# Side-chain edits to a minibinder for biotin synthase

A proline in a surface loop of bacterial biotin synthase is the most closely surrounded residue at the site studied here. A 69-residue minibinder approaches it and several neighbouring loops with a four-stranded sheet. All structures and effects below come from computer prediction, and none has been measured.

Target sequence: MGNKEFNKKGDVMKYEGSIYRPPSEAYSLLIQVSTGCSHNRCTFCPCFKDKKFRIKSYGEIEEDIVEASRYSSVGKVFLCDGDALIIPQKKLVPIFEAINSRLRGVERIGLYGNAKSILRKTSNELKKLKSLGLQIVYLGVETGNEEILRDIRKGVTYAQLVEAGRKIKDAGIQLSVTVLLGIGGVEKSTEHAVDTARILTDIDPDYASALTVMIVPGTPLYEDYLQGRFVLPDEFGCLKEIELMIDQSSFTKCFFASNHASNYYPVKANLPEDREKTLRLLADVIQRGQRSMLRSEHLRAL

Starting binder: ENENRTLYTRFYGYAQLEILEYKGLYFVLFIFYFYAQKEFKTLEEAEKFIKNLIETKTPEEVEEYFRNL

The predicted pose of the binder on its target:
């Protein structure tokens, strides 16, 4: 509750552009440390196409930290934008230190990790950030299908994603991965889901988030969509992707969630414990959803 | 032209409401821990839509609206 008041006051923080965050960081204190996307080539990414990538100065970041310190307590901090680990260690450590020294009640710091940036950090550098409060890294995997990874211009391979994920876990940092429902379109839906189950198994993350891909005006994916080259699966096609991912994956201990806004039925499962129950529920929802689809069309036809 | 233009942006609660222009169409964007969009043929329609949301709904009600969109 304390973190929510920062964002309600409008221009309290010096945010530049659109600020994206994972669902588990919805109400975290957001501190922007870089703007734009260092990769900036993904066909689906809406973020910052009209923004030039830059790393904010320490002074800019410190001003936001000081402003945030005027509020009571801060449980979670999330470093924006999409690749805080690109920041050189000698600049990143002081940012972590300022957070810890100026903010009260910080329980964890989280950030997105790009696979290339993760791989460039040494194990000792990651362990140093862990010791300074880096508790969770969000790795965008999107898919385990190599063809789709190339088509979306992810810029990394299956093997590199697995290596990056394992490197975070080996540093004692919690790993959350994001996969994109529907990113293969209708045409590659099954292939996408099966190969994604495989990469999830190889990574074995602590958290997995299945989000429906966004088709944002002005992205290359949007142009493919307009021209009929890309057809997004419907909500039940996306639920079938989730079913396949869970059915064909193995986890040591993972909280799997699918709570995207377009999801008629959110999935939350502690895997492997909830695997069989979740699969039965998904099968039932998909079966009933064919009848529910008829009701939805009836309501729209009114 | 493959570039969009952001014509308006505002935080409302934890989320951002934006107007994006692309190829002569106008999109109201909802940007939070999830993304949603709604298309309009004119800027005036998009502006009226945002104004109505802010004047008649709490941030939480706006979130729920876009979640069900």
């Amino acid at each position: 509750m304390g973190n929510k008041e920062f964002n309600k006051k409008g221009d309290v923080m010096k945010y530049e552009g659109s600020i994206y965050r994972p669902p588990s960081e919805a109400y975290s204190l957001l501190i922007q440390v870089s703007t734009g996307c260092s990769h900036n080539r993904c066909t689906f990414c809406p973020c910052f196409k009209d923004k030039k990538f830059r790393i904010k100065s320490y002074g800019e970041i410190e001003e936001d930290i000081v402003e945030a310190s005027r509020y009571s307590s801060v449980g979670k901090v999330f470093l924006c934008d999409g690749d805080a680990l690109i920041i050189p260690q000698k600049k990143l450590v002081p940012i972590f230190e300022a957070i810890n020294s100026r903010l009260r009640g910080v329980e964890r710091i989280g950030l997105y990790g790009n696979a290339k940036s993760i791989l460039r950090k040494t194990s000792n550098e990651l362990k140093k950030l862990k010791s300074l409060g880096l508790q969770i890294v969000y790795l965008g995997v999107e898919t385990g299908n190599e063809e789709i990874l190339r088509d979306i211009r992810k810029g990394v391979t299956y093997a590199q994603l697995v290596e990056a994920g394992r490197k975070i876990k080996d540093a004692g940092i919690q790993l959350s991965v994001t996969v994109l429902l529907g990113i293969g379109g209708v045409e590659k839906s099954t292939e996408h889901a099966v190969d994604t189950a495989r990469i999830l198994t190889d990574i074995d993350p602590d958290y997995a988030s299945a989000l429906t891909v966004m088709i944002v005006p002005g992205t290359p994916l949007y142009e493919d969509y307009l021209q009929g080259r890309f057809v997004l699966p419907d909500e039940f096609g996306c639920l079938k992707e989730i079913e396949l991912m869970i059915d064909q994956s193995s986890f040591t201990k993972c909280f799997f969630a699918s709570n995207h806004a377009s999801n008629y039925y959110p999935v939350k499962a502690n895997l492997p414990e909830d695997r069989e129950k979740t699969l039965r529920l998904l099968a039932d929802v998909i079966q009933r959803g064919q009848r529910s689809m008829l009701r939805s069309e009836h309501l729209r036809a009114l | 032209e493959n570039e969009n233009r952001t014509l308006y942006t505002r935080f409302y609660g934890y989320a951002q409401l934006e107007i994006l222009e692309y190829k002569g169409l106008y999109f109201v964007l909802f940007i939070f821990y999830f993304y949603a969009q709604k298309e309009f043929k004119t800027l005036e329609e998009a502006e009226k839509f945002i104004k109505n949301l802010i004047e008649t709904k709490t941030p939480e009600e706006v979130e729920e609206y876009f979640r069900n969109l």

The proline is the target's Pro217, initially contacted by binder residues Asn4, Tyr22, Phe27 and Gln37. Elsewhere, the binder's Phe32 and Tyr33 cover the target stretch from Arg21 to Tyr27. Each variant is built on the incumbent, the best design so far, and compared with it.

## Phe32→Leu and Tyr35→Ile

The predicted affinity of the Phe32→Leu, Tyr35→Ile variant sinks far below the incumbent's. In a binder loop, Phe32 lies against the target's Arg21, Ala26 and Tyr27, and leucine loses the arginine. On the fourth strand, isoleucine keeps the target's Met214 but trades Val216 for Tyr20. The binder also repositions, forming hydrogen bonds to the target's Asp50 and Tyr27.

A flat ring may cover an arginine better than leucine can, but this variant cannot separate the two edits. Neither is kept.

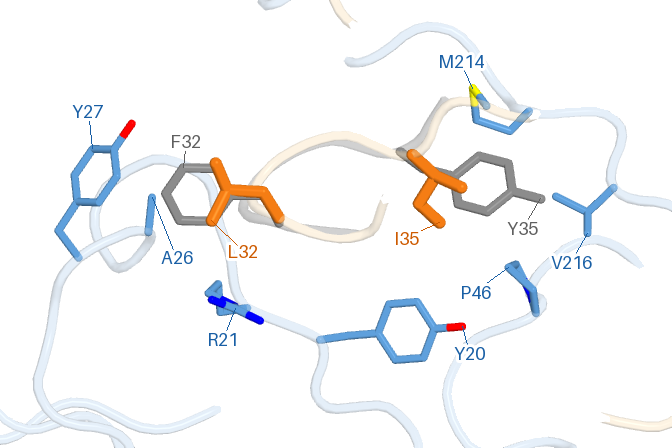
Phe32→Leu and Tyr35→Ile near target Tyr20, Arg21, Tyr27 and Met214, with old side chains in gray, new ones in orange and target residues in blue. In every panel, a dashed line is a polar contact in that particular model; the discussion ignores those that don't recur across predictions.

## Tyr33→Trp and Arg67→His

Swapping in Tyr33→Trp and Arg67→His is expected to leave an equally good binder. Tryptophan touches the same target residues as the loop tyrosine, Pro23 and Ala26, so its larger ring finds no new partner. In the binder's second helix, Arg67 rests on the target's Ala261, whereas histidine only grazes Ser262. The binder moves, losing its Phe34 contact with Ala261 and gaining a hydrogen bond to the target's Asp50. The incumbent stays.

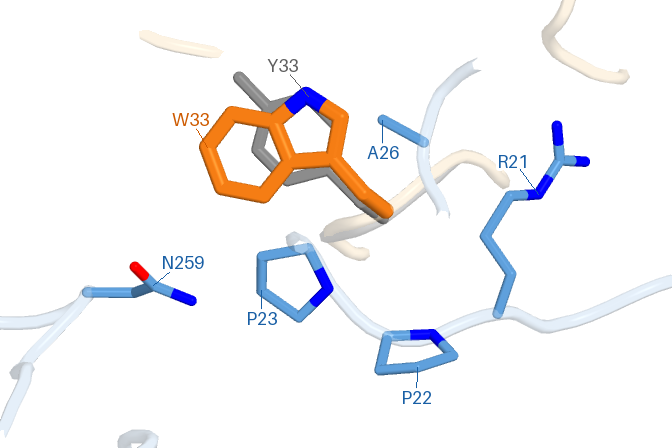
Tyr33→Trp beside target Pro22, Pro23 and Ala26.

## Asn4→Pro and Gln37→Trp

The predictions make Asn4→Pro with Gln37→Trp a winner for binding. Proline, in the binder's opening loop, gives up a hydrogen bond to the backbone of target Pro217 and settles against Phe48 and Gly218. On the fourth strand, glutamine touches only Pro217, while tryptophan spans the target's Ile215, Val216 and Pro217.

As the binder resettles, its Leu20 reaches the target's Phe48 and its Tyr35 reaches Tyr20 and Pro46, although its Tyr22 leaves Pro217. Both edits put nonpolar rings against a largely nonpolar surface, which plausibly explains the gain, though their shares are unresolved. This variant becomes the incumbent.

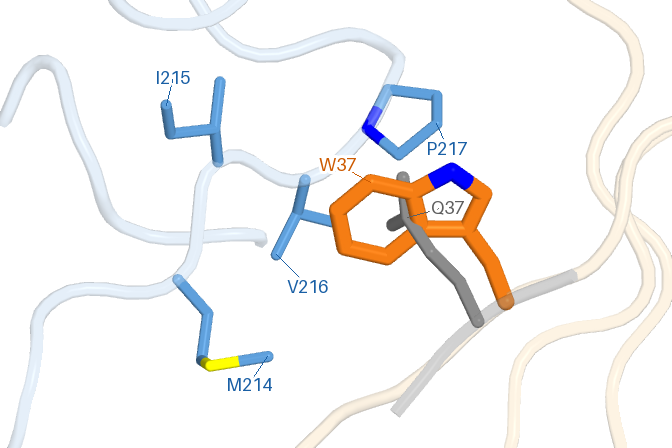
Gln37→Trp alongside target Met214, Ile215, Val216 and Pro217.

## Lys57→Met

The Lys57→Met variant's computed affinity stays level with the incumbent's. Neither side chain at this binder loop position makes a lasting contact with the target, so removing the charge has little to act on. Lys57 is retained.

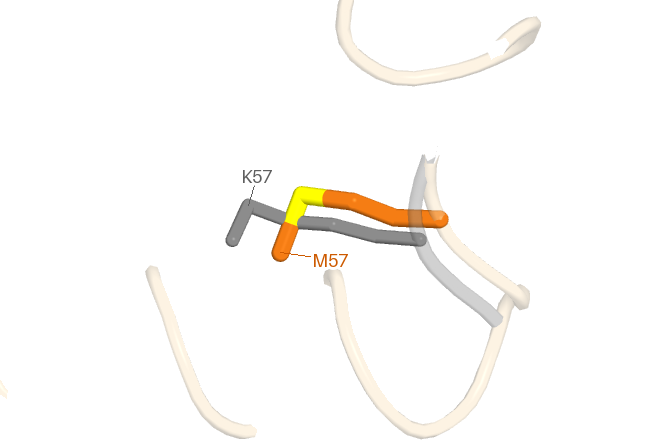
Lys57→Met, with no target residue close enough to be drawn.

## Gly13→Ala

Introducing Gly13→Ala leaves predicted binding about as strong as before. The loop glycine has no stable partner, whereas alanine touches the target's Lys8. Binder Phe11 also meets target Gly10, and binder Tyr14 forms hydrogen bonds to the backbone of target Lys4 and Glu5. These partners all lie near the target's N-terminus, which may be too mobile to offer much. The edit is dropped.

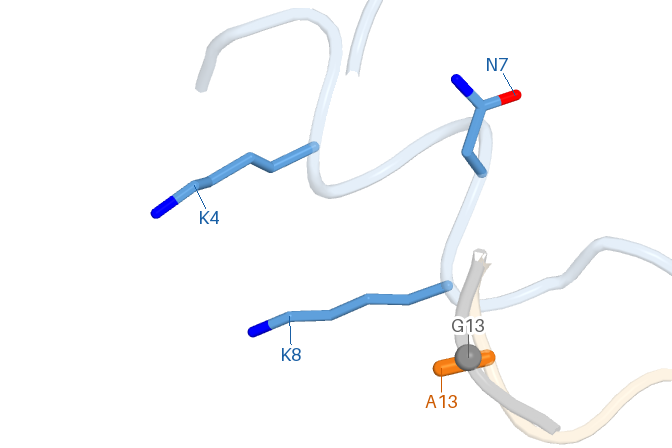
Gly13→Ala near target Lys4, Asn7 and Lys8.

## Pro4→Asn and Phe27→Tyr

Pro4→Asn with Phe27→Tyr comes out as a loser for modelled binding. Asparagine restores the hydrogen bond to the target's Pro217 backbone and still touches Gly218, but lets go of Phe48. On the third strand, tyrosine meets Pro217 just as phenylalanine does. The binder shifts, so that its Leu20 leaves Pro217, while its Tyr22 regains that proline and lies less closely against target Glu223.

The restored hydrogen bond does not save the variant. Either the lost nonpolar contact or the new hydroxyl could be responsible, and both edits are discarded.

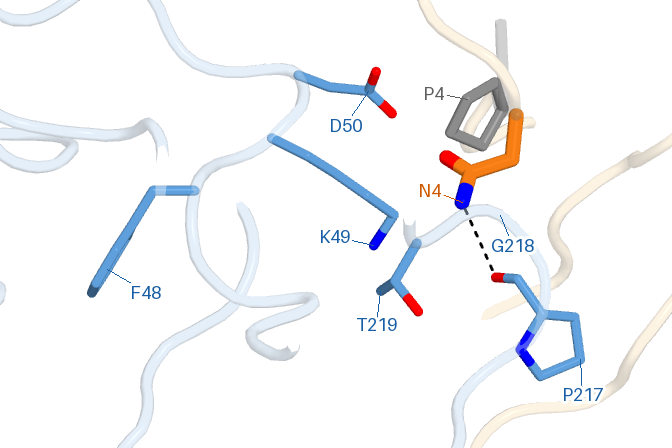
Pro4→Asn among target Phe48, Asp50, Pro217 and Gly218.

## Tyr22→Leu

The Tyr22→Leu variant's affinity is predicted to fall below the incumbent's. From the second strand, Tyr22 lies against the target's Gly218, Tyr222 and Glu223 and hydrogen-bonds to that glutamate. Leucine touches Pro217 and Tyr222, but is shorter and has no hydroxyl. The binder's placement changes too, pulling its Pro4 and Leu20 off the target's Phe48.

This partly polar target helix seems to suit a side chain that offers both a ring and a hydrogen bond. Tyr22 stays.

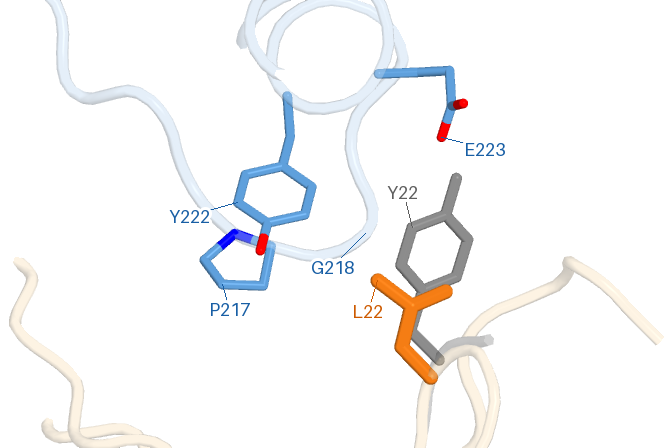
Tyr22→Leu facing target Pro217, Gly218, Tyr222 and Glu223.

## Phe27→Gln

Swapping in Phe27→Gln is expected to leave a much weaker binder. Glutamine still reaches the target's Pro217, but offers a flexible, polar amide in place of an aromatic face. The binder is displaced: its Pro4 and Leu20 lose target Phe48, and its Gln16 no longer rests against target Ile19.

Aromatic rings stack well on proline, and the spread of these losses suggests that Phe27 helps seat the whole sheet. The edit is rejected.

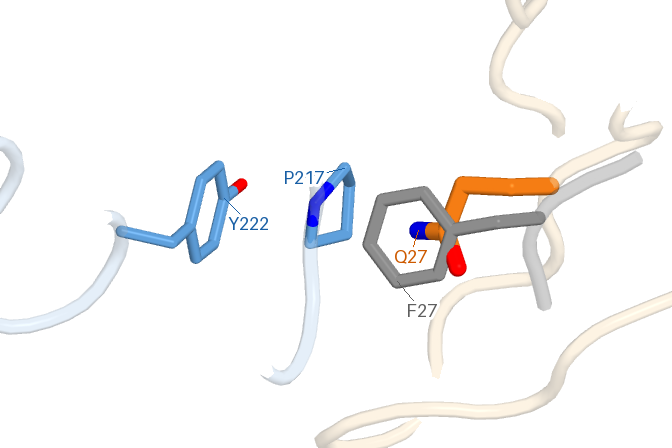
Phe27→Gln next to target Pro217 and Tyr222.

## Tyr35→Ile

On its own, Tyr35→Ile is a predicted winner for binding. Tyrosine contacts the target's Tyr20, Pro46, Met214 and Val216, and isoleucine keeps all but Pro46. The contacts alone do not explain the gain. A compact, branched side chain may fit this hydrophobic patch better, and isoleucine also favors strands.

The result points toward Phe32→Leu as the liability in the first variant, although the surrounding design has changed since then. The Ile35 variant becomes the incumbent.

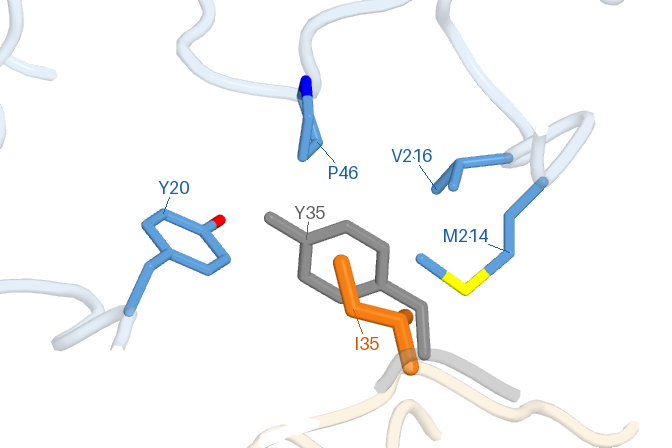
Tyr35→Ile amid target Tyr20, Pro46, Met214 and Val216.

## Arg5→Lys

The Arg5→Lys variant's modelled affinity holds level with the incumbent's. Both side chains carry a positive charge, and from this first-strand position each only brushes the target's Asp50. The exchange changes little, and Arg5 remains.

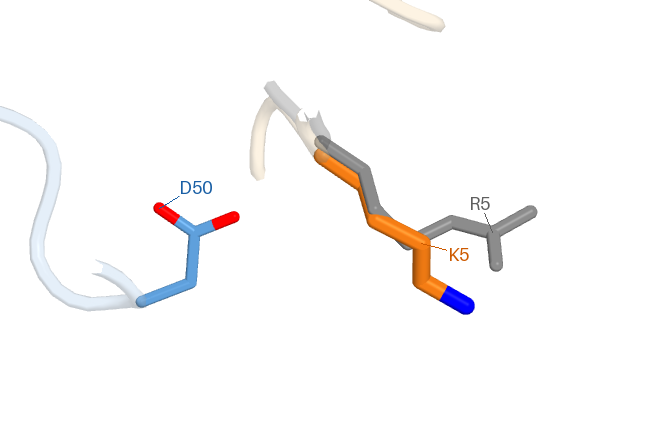
Arg5→Lys near target Asp50.

## Thr6→Ile

Putting in Thr6→Ile should, by prediction, leave an equally good binder. Thr6, also on the first strand, makes a hydrogen bond through its backbone to the target's Asp50. With isoleucine that bond gives way to a nonpolar contact with target Phe48. The gain and loss may roughly cancel, and the edit is not carried forward.

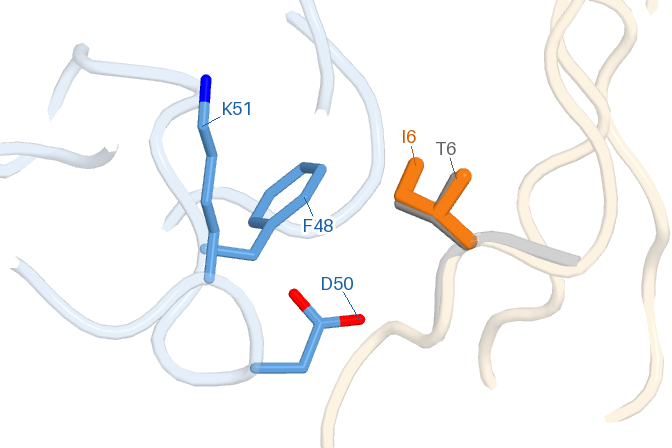
Thr6→Ile beside target Phe48, Asp50 and Lys51.

## Glu18→Gln

Glu18→Gln is computed to be neutral for binding. On the second strand, glutamate hydrogen-bonds to the target's Ser18 and forms a salt bridge with Lys51. Glutamine keeps only the hydrogen bond. The salt bridge therefore appears to add little, as is common for charge pairs open to water. The incumbent keeps Glu18.

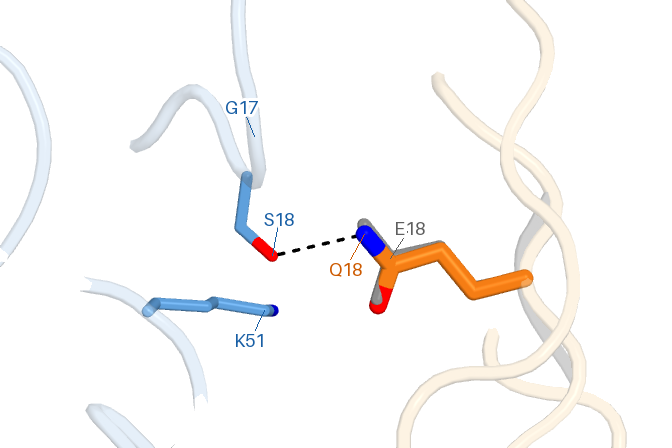
Glu18→Gln near target Gly17, Ser18 and Lys51.

## Ile35→Ser

The Ile35→Ser variant's predicted affinity drops below the incumbent's. Isoleucine sits against the target's Tyr20, Met214 and Val216, while serine only skims the first two. Binder Pro4 and Leu20 also lose target Phe48, and binder Thr6 loses its bond to target Asp50.

Shrinking this side chain is thus no benefit in itself. Serine is probably too small and polar to fill the patch, and Ile35 stays.

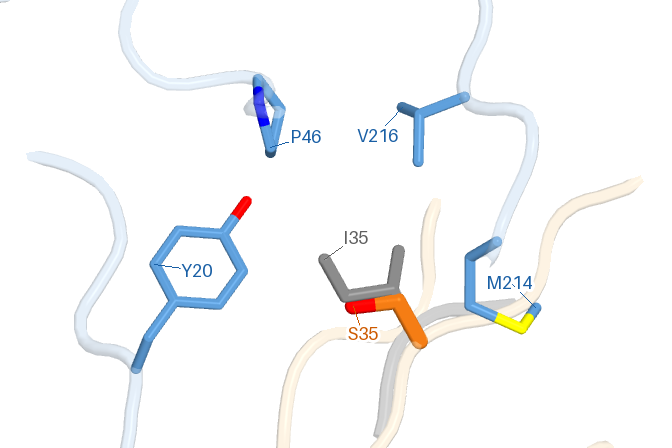
Ile35→Ser amid target Tyr20, Pro46, Met214 and Val216.

## Pro4→Gln

Swapping in Pro4→Gln is expected to leave a weaker binder. Glutamine keeps the target's Gly218 but loses Phe48. The binder's Leu20 loses Phe48 as well, its Thr6 loses the bond to Asp50, and its Tyr22 loosens against Glu223. A new contact between binder Ile35 and target Pro46 does not compensate.

This single edit shows that position 4 matters in its own right. Proline's rigid, nonpolar ring probably suits the space beside Phe48 better than an amide does, which agrees with the asparagine variants. Pro4 is kept.

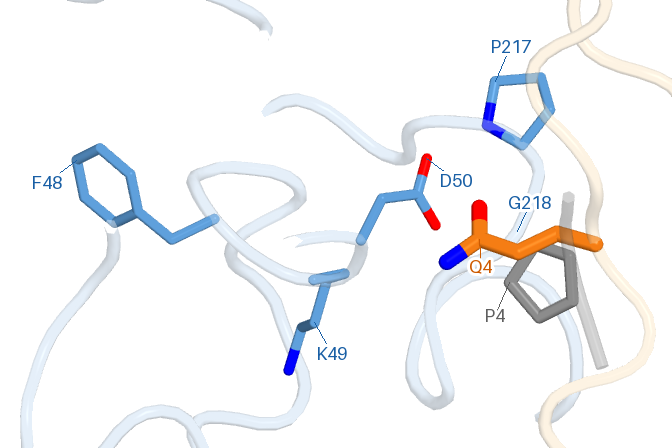
Pro4→Gln among target Phe48, Asp50, Pro217 and Gly218.

## The final design

The best design carries Asn4→Pro, Tyr35→Ile and Gln37→Trp. It is predicted to bind far better than the starting design, and its interface is modelled with confidence.

Final binder: ENEPRTLYTRFYGYAQLEILEYKGLYFVLFIFYFIAWKEFKTLEEAEKFIKNLIETKTPEEVEEYFRNL

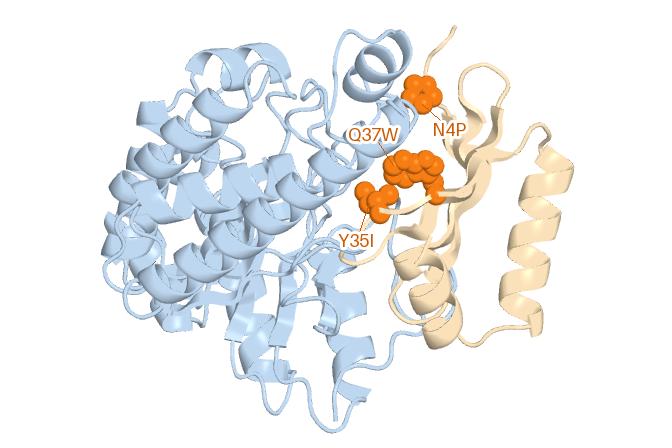
The final complex, with the target in pale blue, the binder in pale orange and side chains that differ from the start as orange spheres.

## What the target wants

The predictions favor nonpolar coverage of the target loop from Met214 to Gly218, together with the nearby Phe48. On the binder, that means an aromatic ring at position 27 against Pro217, proline at 4 against Phe48 and Gly218, and isoleucine at 35 against Tyr20, Met214 and Val216. Binder Leu20 touches both Phe48 and Pro217, and Trp37 covers Ile215 to Pro217, though neither is tested alone.

At the borders of this patch, the predictions favor tyrosine at binder position 22, where it can hydrogen-bond to target Glu223. More tentatively, they favor phenylalanine at 32, over target Arg21. The edits tried at binder positions 5, 6, 13, 18, 33, 57 and 67 make little predicted difference.

The substitutions to avoid are polar amides at binder positions 4 and 27, a small polar residue at 35, and leucine at 22. Each loosens the binder's hold on target Phe48 in the models, which makes that contact a useful sign of a well-seated design.